User: The target is the YCII-related domain-containing protein from Nostoc sphaeroides.

Target sequence: MSQLFAVVVATVREYYDYKNAHPEHDLNQLAWFREQYEKGTLLCCGPFFPHDGTGLWVIQAENLEAAQAIVNSSPRVRDGMLADSARVVKWEVHIGRDRFESVNR

Starting nanobody, numbered sequentially along the chain: QVQLQESGGGLVQAGGSLRLSCTASGRTSGIYVMGWFRQAPGKDREFVAAINLKSGGTDNAGSVKGRFTISRDNAKNTVYLQMNSLKPEDTAVYYCAAVENYDGDDFNYELYWGQGTQVTVSS

Here is the predicted structure of the unmutated complex.
């Protein structure tokens, strides 16, 4: 049975300079997000406002080890652009999961 | 929206060369990176090359470094992939990709893909 994980992310200080010097980084990262979304392992992601390099990824995995492996496969991690403060935490949604998935207006 | 159209694929003998083109059309003002991926049958998609459209900075995958060169013609909204010294293992469908960025360095990017162009390298 798959579980939900909150991945509280922050980019490192160098991210802006790095992505401008390495055009492949954001290209690879966005391709990775789309791939994980299509597989069903990524449910949603986005930055926090006001924009300060922090954000949230919500992923599905069998357990914490599998969730960490998914996160570690991202270009953000492979290229060293995710800060040490980033955390992968099991997220037990007791109320509202179906509303998120079923809301249509 | 943005549409990407590749051209230039085909059949070539090992050691030969091909030049791929990718032209962006539609609402292109926010595109800041374009690049190429490739996918052989039964294999994962692989990054090939990328170019920053403002600075002109480029990067290539290690497997093609020294053989492939990405370049741009901003007036035509086109990027090129010059592929030299082609090998049978370069056989794949090559996809153009573009990244649009609205105002930040956060997750608010849009990724566009072309339809792909086949490159086949015979021995």
């Amino acid at each position: 049975m798959s579980q939900l994980f909150a991945v509280v992310v922050a980019t490192v200080r160098e991210y802006y300079d790095y992505k401008n010097a390495h055009p492949e980084h954001d290209l690879n990262q966005l391709a990775w997000f789309r791939e994980q979304y299509e597989k069903g392992t990524l449910l949603c992601c986005g930055p926090f406002f006001p924009h300060d390099g922090t954000g949230l990824w919500v992923i599905q995995a069998e357990n914490l080890e599998a969730a960490q492996a998914i996160v570690n496969s991202s270009p953000r991690v492979r290229d060293g652009m995710l800060a040490d403060s980033a955390r992968v935490v099991k997220w037990e949604v007791h109320i509202g999961r179906d509303r998120f998935e079923s809301v249509n207006r | 929206q943005v549409q990407l159209q590749e051209s230039g694929g085909g059949l070539v003998q090992a050691g030969g060369s091909l030049r791929l083109s990718c032209t962006a059309s539609g609402r292109t003002s926010g595109i800041y990176v374009m690049g190429w991926f490739r996918q052989a049958p039964g294999k994962d998609r692989e990054f090939v090359a990328a170019i920053n459209l403002k600075s002109g900075g480029t990067d290539n995958a290690g497997s093609v470094k020294g053989r492939f060169t990405i370049s741009r013609d901003n007036a035509k909204n086109t990027v090129y992939l010059q592929m030299n010294s082609l090998k049978p293992e370069d056989t794949a469908v090559y996809y153009c990709a573009a990244v649009e960025n609205y105002d930040g360095d956060d997750f608010n990017y849009e990724l566009y893909w072309g339809q792909g162009t086949q490159v086949t390298v015979s021995s």

Reply: All structures and outcomes here are computed predictions, and none comes from an experiment.

User: Is the nanobody mutation Asp106→Pro, in CDR3, predicted to help or hurt?

Reply: It helps. Asp106 only grazes the target's Gly53, whereas proline nestles against target Thr11, Tyr15, Tyr16 and Gly53, and its backbone hydrogen-bonds to Arg76. Binder Asp103 and Asp105 also gain hydrogen bonds, to target His51 and the Asp52 backbone. The rigid, nonpolar ring probably suits the aromatic patch and steadies the loop. This candidate becomes the reference.

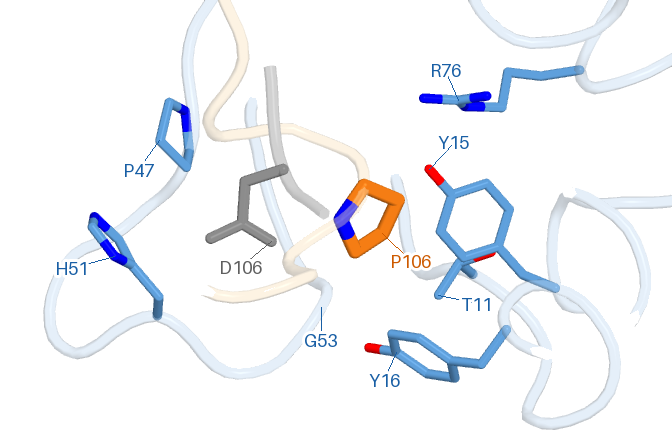
Asp106→Pro near target Tyr15, Tyr16, Gly53 and Arg76, with the old side chain gray, the new one orange and target residues blue. Dashes in these pictures mark polar contacts in a single prediction; a bond that most other predictions lack is treated as absent in the text.

User: Is predicted binding preserved, improved or reduced following Gly35→Asn in CDR1?

Reply: Greatly reduced. Gly35 lies at the edge of contact with the target's Leu27. With asparagine, the complex cannot be modelled reliably, so its contacts are unknown. There may be no room for a polar side chain beside that leucine.

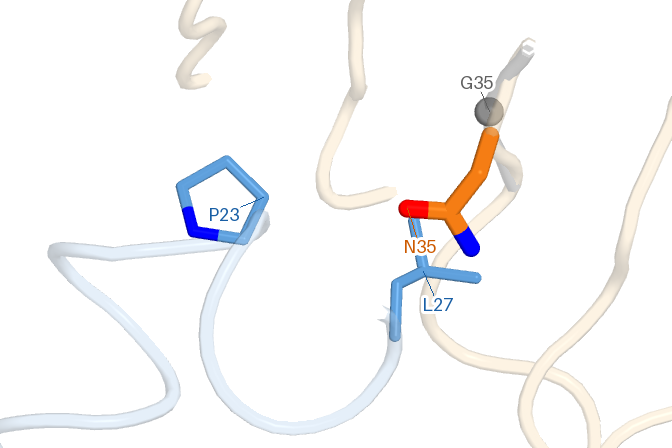
Gly35→Asn near target Pro23 and Leu27, with the variant laid onto the earlier design's pose.

User: Does Tyr109→Leu in CDR3 strengthen or weaken the modelled complex?

Reply: It strengthens it. Tyrosine rests against the target's Leu30, while leucine reaches both Leu30 and Asp26. A compact, branched hydrocarbon seems to fit this helix face better than an aromatic ring. The reference now carries Pro106 and Leu109.

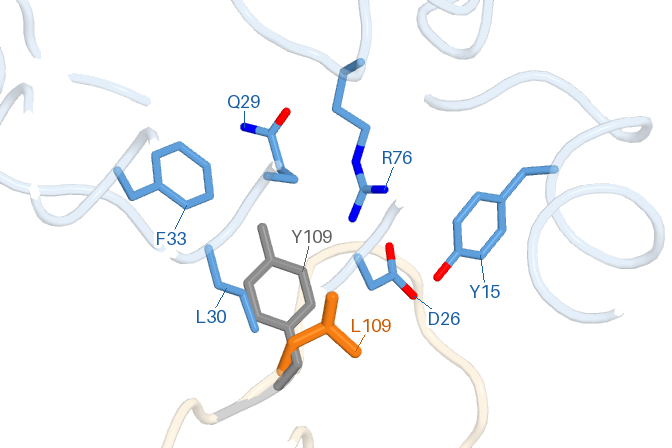
Tyr109→Leu beside target Asp26 and Leu30.

User: How would you classify the predicted effect of Leu111→Trp, in CDR3, on affinity: enhancing, neutral or detrimental?

Reply: Detrimental. Both side chains lean on the target's Leu30, so the larger ring gains no new partner. The contacts don't explain the loss, though tryptophan may be too bulky here.

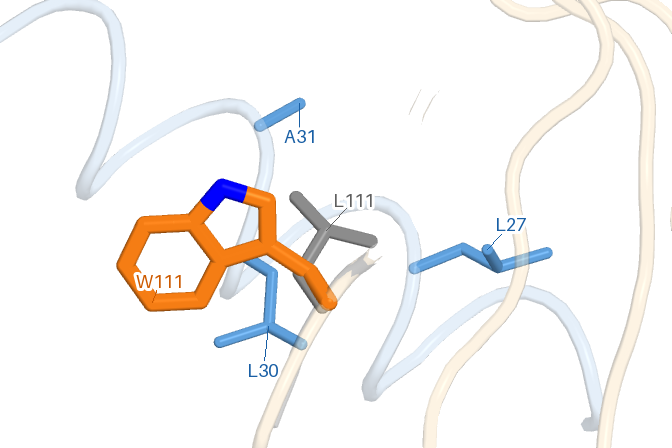
Leu111→Trp near target Leu27, Leu30 and Ala31.

User: Should Phe107→Leu in CDR3 be expected to help or hurt?

Reply: Neither. Phenylalanine touches the target's Val9, Ala10, Thr11, Pro47, Gly53, Thr54 and Leu82, and leucine retains only Pro47, Gly53 and Thr54. Giving up so much without a clear penalty suggests that the ring contributes less than its reach implies. The reference keeps Phe107.

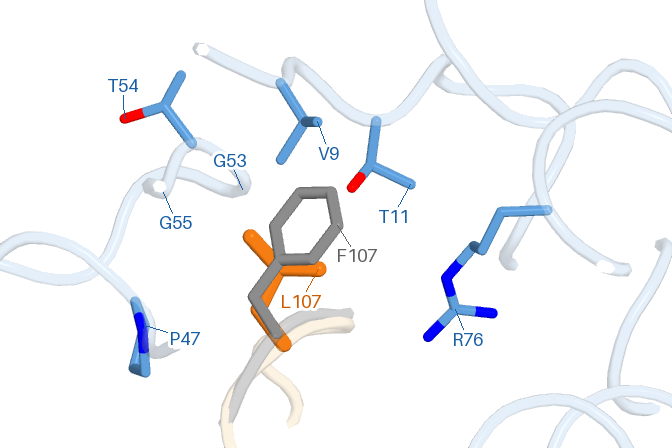
Phe107→Leu among target Val9, Thr11, Pro47, Gly53 and Thr54.

User: After Glu110→Thr in CDR3, is modelled binding preserved, improved or reduced?

Reply: Preserved. Either residue merely brushes the target's Leu30, and the negative charge appears dispensable. The reference is unchanged.

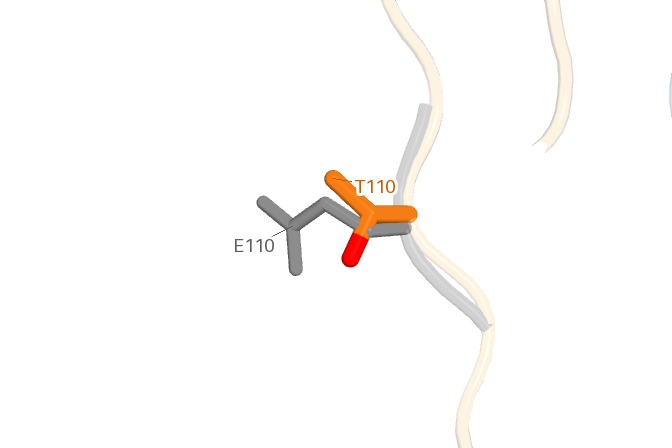
Glu110→Thr, with no target residue close enough to be drawn.

User: Does Asn108→Arg in CDR3 strengthen or weaken the predicted complex?

Reply: It does neither. Arginine stays against the target's His51 but loses asparagine's hydrogen bond to it. Nearby bonds reshuffle: binder Asn101 and the Pro106 backbone gain target Lys19, while Asp105 replaces Asp103 at target His51 and releases the Asp52 and Gly53 backbones. These changes may cancel out, and Asn108 stays.

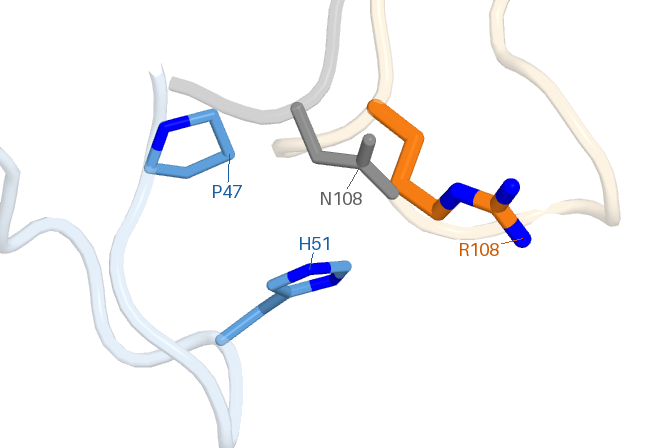
Asn108→Arg near target Pro47 and His51.

User: Is Gly104→Ser in CDR3 enhancing, neutral or detrimental for computed affinity?

Reply: Neutral. Like glycine, serine only skims the target's Tyr15, Tyr16 and Lys19. The loop accepts a small side chain, but the hydroxyl finds no partner on the target, and the mutation is not kept.

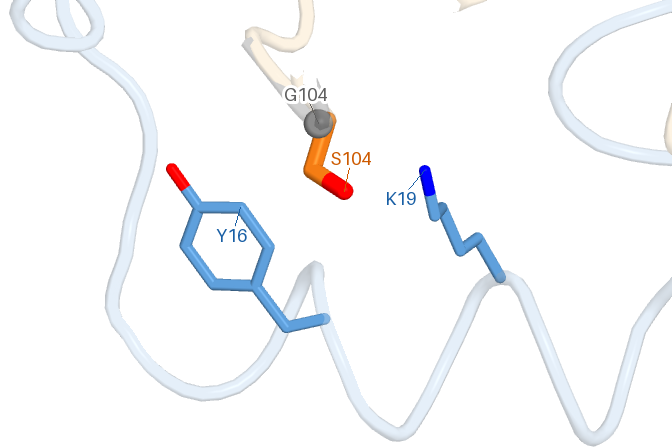
Gly104→Ser near target Tyr16 and Lys19.

User: In the predictions, does Thr58→Ser in CDR2 help or hurt?

Reply: Neither. Both residues have only glancing contact with the target's Pro23, so threonine's methyl group probably adds little. The reference stands.

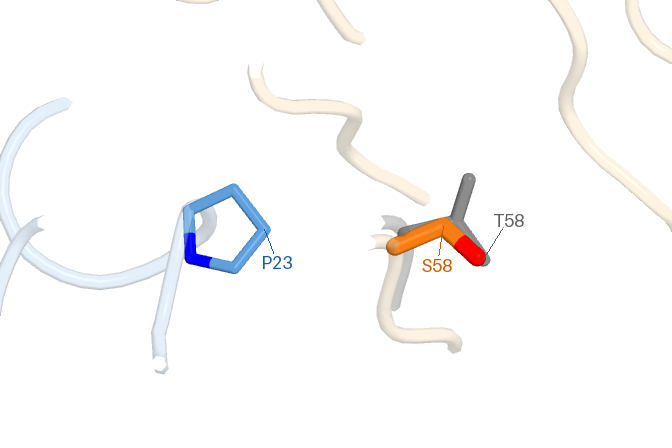
Thr58→Ser near target Pro23.

User: Is binding expected to be preserved, improved or reduced with Val99→Tyr in CDR3?

Reply: Sharply reduced. Valine sits against the target's Asp26, Leu27 and Leu30. Tyrosine keeps these contacts and adds a hydrogen bond to Asp26. However, binder Tyr32 loses its own bond to Asp26 and its contact with target Lys19, bonding to Asn20 instead. The large ring probably displaces a useful neighbor, which the new bonds cannot make up for.

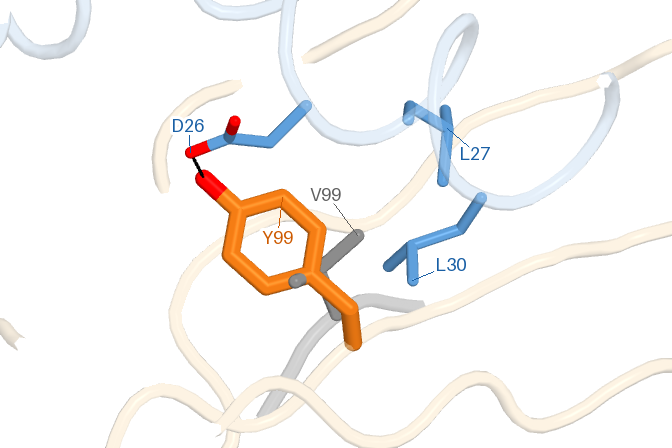
Val99→Tyr beside target Asp26, Leu27 and Leu30.

User: Is Phe107→Asp predicted to strengthen or weaken the complex?

Reply: It strengthens it. Aspartate leaves the largely nonpolar patch around target Val9 and Pro47, settles against Tyr16 and His51, and hydrogen-bonds to Tyr16 and the Gly53 backbone. Binder Asp105 takes over the bond to target His51 from Asp103, giving up the Asp52 and Gly53 backbones, and the Pro106 backbone bonds to target Lys19.

A similar reshuffle brings no gain with Arg108, and neither does shrinking position 107 to leucine, so aspartate's own hydrogen bonds are the likelier explanation. Asp107 joins Pro106 and Leu109 in the reference.

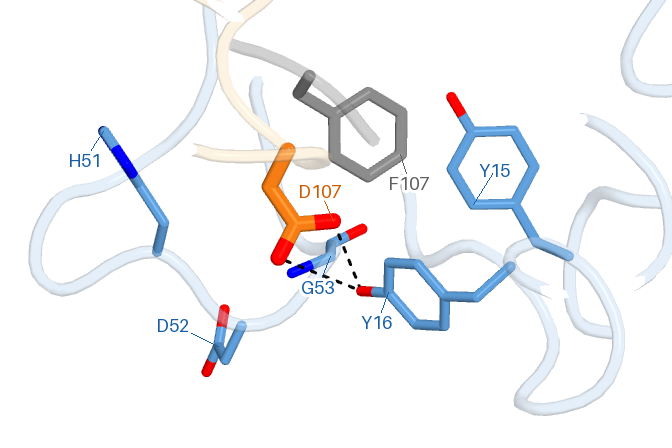
Phe107→Asp near target Tyr16, His51 and Gly53, with the old binder laid onto the new pose.

User: How does Leu111→Asn rate for predicted affinity: enhancing, neutral or detrimental?

Reply: Strongly detrimental. Asparagine still meets the target's Leu30, but a polar amide is a poor partner for that hydrocarbon. The effect seems to spread along CDR3: binder Asp105, Pro106 and Asp107 lose their hydrogen bonds to target His51, Lys19 and Tyr16, respectively. Binder Asp103 regains its bond to His51 and Pro106 touches target Thr11 and Tyr15, apparently too little to compensate.

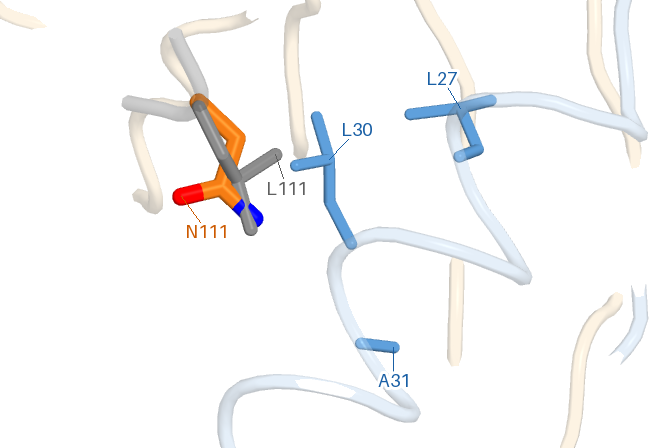
Leu111→Asn near target Leu27, Leu30 and Ala31.

User: Does Ser55→Thr in CDR2 help or hurt the modelled binding?

Reply: Neither. Both side chains sit at the fringe, hardly reaching the target's Asn20, so the extra methyl group has little to work with. Ser55 remains.

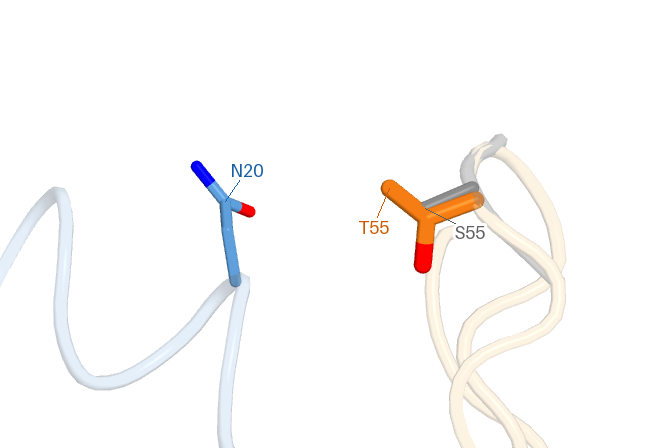
Ser55→Thr near target Asn20.

User: Does Leu109→Thr leave predicted binding preserved, improved or reduced?

Reply: Reduced. Leucine fits against the target's Asp26 and Leu30, while threonine only grazes them and Lys19. Binder Tyr32 also loses contact with target Lys19, though binder Leu111 picks up target Ala31. With tyrosine trailing leucine too, this position seems to favor a medium-sized nonpolar side chain.

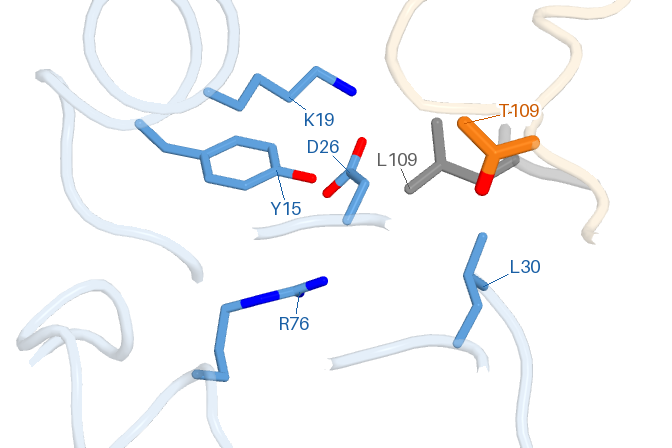
Leu109→Thr near target Lys19, Asp26 and Leu30.

User: Would Tyr32→Ile in CDR1 strengthen or weaken the computed complex?

Reply: It weakens it. Tyrosine lies along the target's Lys19 and hydrogen-bonds to Asp26, whereas isoleucine, shorter and without a hydroxyl, makes no lasting contact. Binder Val99 and Asn108 also slip from target Asp26 and His51, respectively, although binder Leu111 gains target Ala31. Tyrosine's reach and polar tip probably both matter.

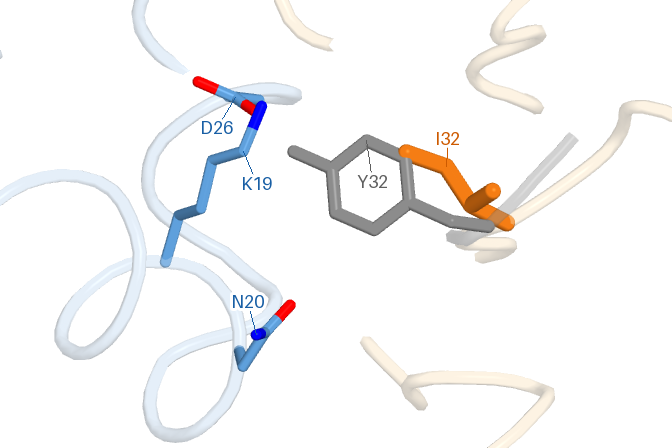
Tyr32→Ile near target Lys19, Asn20 and Asp26.

User: Is the expected effect of Asn101→Leu, in CDR3, enhancing, neutral or detrimental?

Reply: Neutral. Asparagine hydrogen-bonds to the target's Lys19, which leucine only brushes. That bond seems to be worth little, perhaps because water can satisfy the lysine equally well. The reference keeps Asn101.

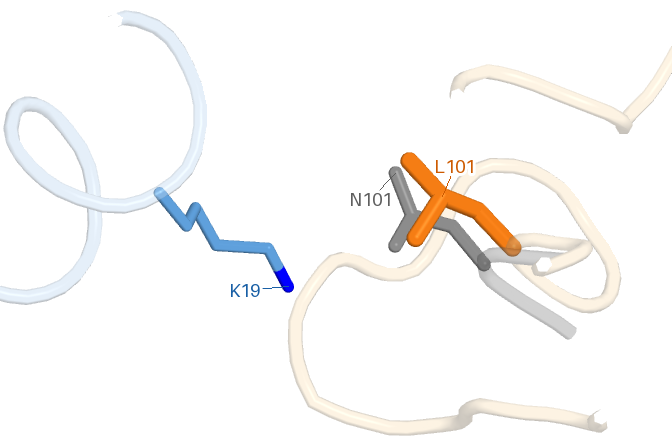
Asn101→Leu near target Lys19.

User: Is Asn52→Lys in CDR2 predicted to help or hurt?

Reply: It hurts badly. Lysine keeps asparagine's hydrogen bond to the backbone of target Asn20 and adds contact with Asn20 and Pro23. Yet binder Val99 loses target Asp26, and binder Asn108 loses target His51. The long, charged side chain may push the nanobody out of position, though the contacts only partly explain so large a drop.

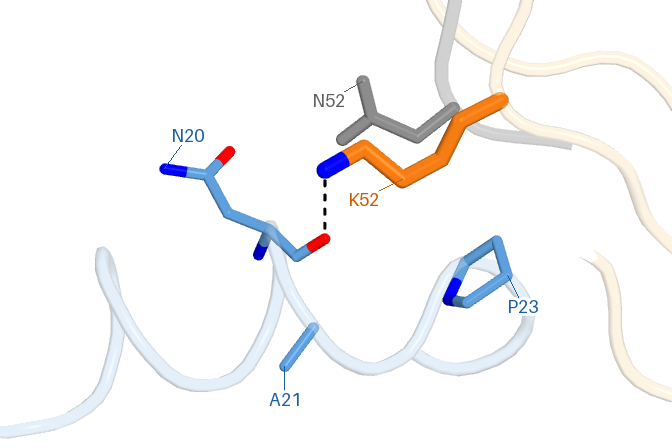
Asn52→Lys beside target Asn20, Ala21 and Pro23.

User: With Val33→Ile in CDR1, is modelled binding preserved, improved or reduced?

Reply: Reduced. Valine touches the target's Pro23 and Leu27, but isoleucine keeps only Pro23, and binder Val99 loses target Asp26. Binder Phe47, Asn52 and Asp59 gain contact with target Leu27, Pro23 and His22, respectively. One extra carbon seems enough to shift a snug fit.

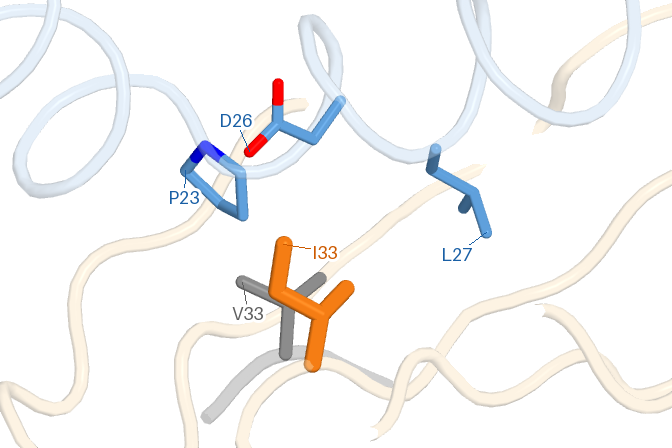
Val33→Ile beside target Pro23, Asp26 and Leu27.

User: Does Leu111→Ile strengthen or weaken the predicted complex?

Reply: It does neither. Isoleucine rests on the target's Leu30 as leucine does. Set beside tryptophan and asparagine, this suggests that size and nonpolar character matter more here than branching. Leu111 stays.

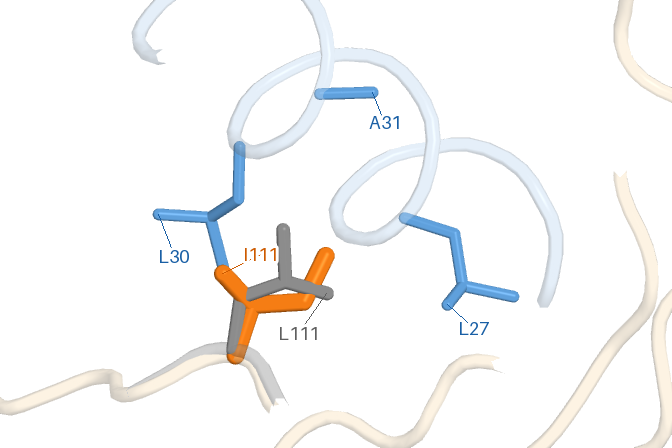
Leu111→Ile near target Leu27, Leu30 and Ala31.

User: Which design is best overall?

Reply: The one with Asp106→Pro + Phe107→Asp + Tyr109→Leu. It is predicted to bind far better than the starting nanobody, and its interface is modelled with confidence.

Final sequence: QVQLQESGGGLVQAGGSLRLSCTASGRTSGIYVMGWFRQAPGKDREFVAAINLKSGGTDNAGSVKGRFTISRDNAKNTVYLQMNSLKPEDTAVYYCAAVENYDGDPDNLELYWGQGTQVTVSS

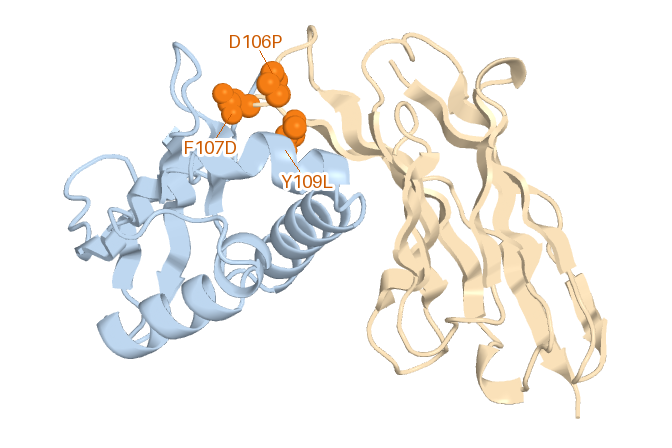
The whole final complex, with the target pale blue, the binder pale orange and the side chains that differ from the start as orange spheres.

User: What does this target want from a binder?

Reply: The predictions favor closely fitting nonpolar side chains over the target's Pro23, Leu27 and Leu30: valine at binder positions 33 and 99, leucine at 109, and leucine or isoleucine at 111, with glycine left at 35. Framework Phe37, Phe47 and Trp113 extend this surface across target Glu24 to Ala31, though their importance is untested.

Around the target's Tyr16, Lys19, His51 and Gly53, they favor proline at binder position 106 and a short hydrogen-bonding aspartate at 107. They also favor keeping binder Tyr32 for target Lys19 and Asp26, and binder Asn52 for the target's Asn20 backbone. Binder positions 55, 58, 101, 104, 108 and 110 each tolerate the one substitution tried, without gain.

The changes to avoid, going by the predictions, are added bulk at binder positions 33, 35, 52, 99 and 111, small polar residues at 109 and 111, and extra contacts that come at the expense of a well-placed neighbor.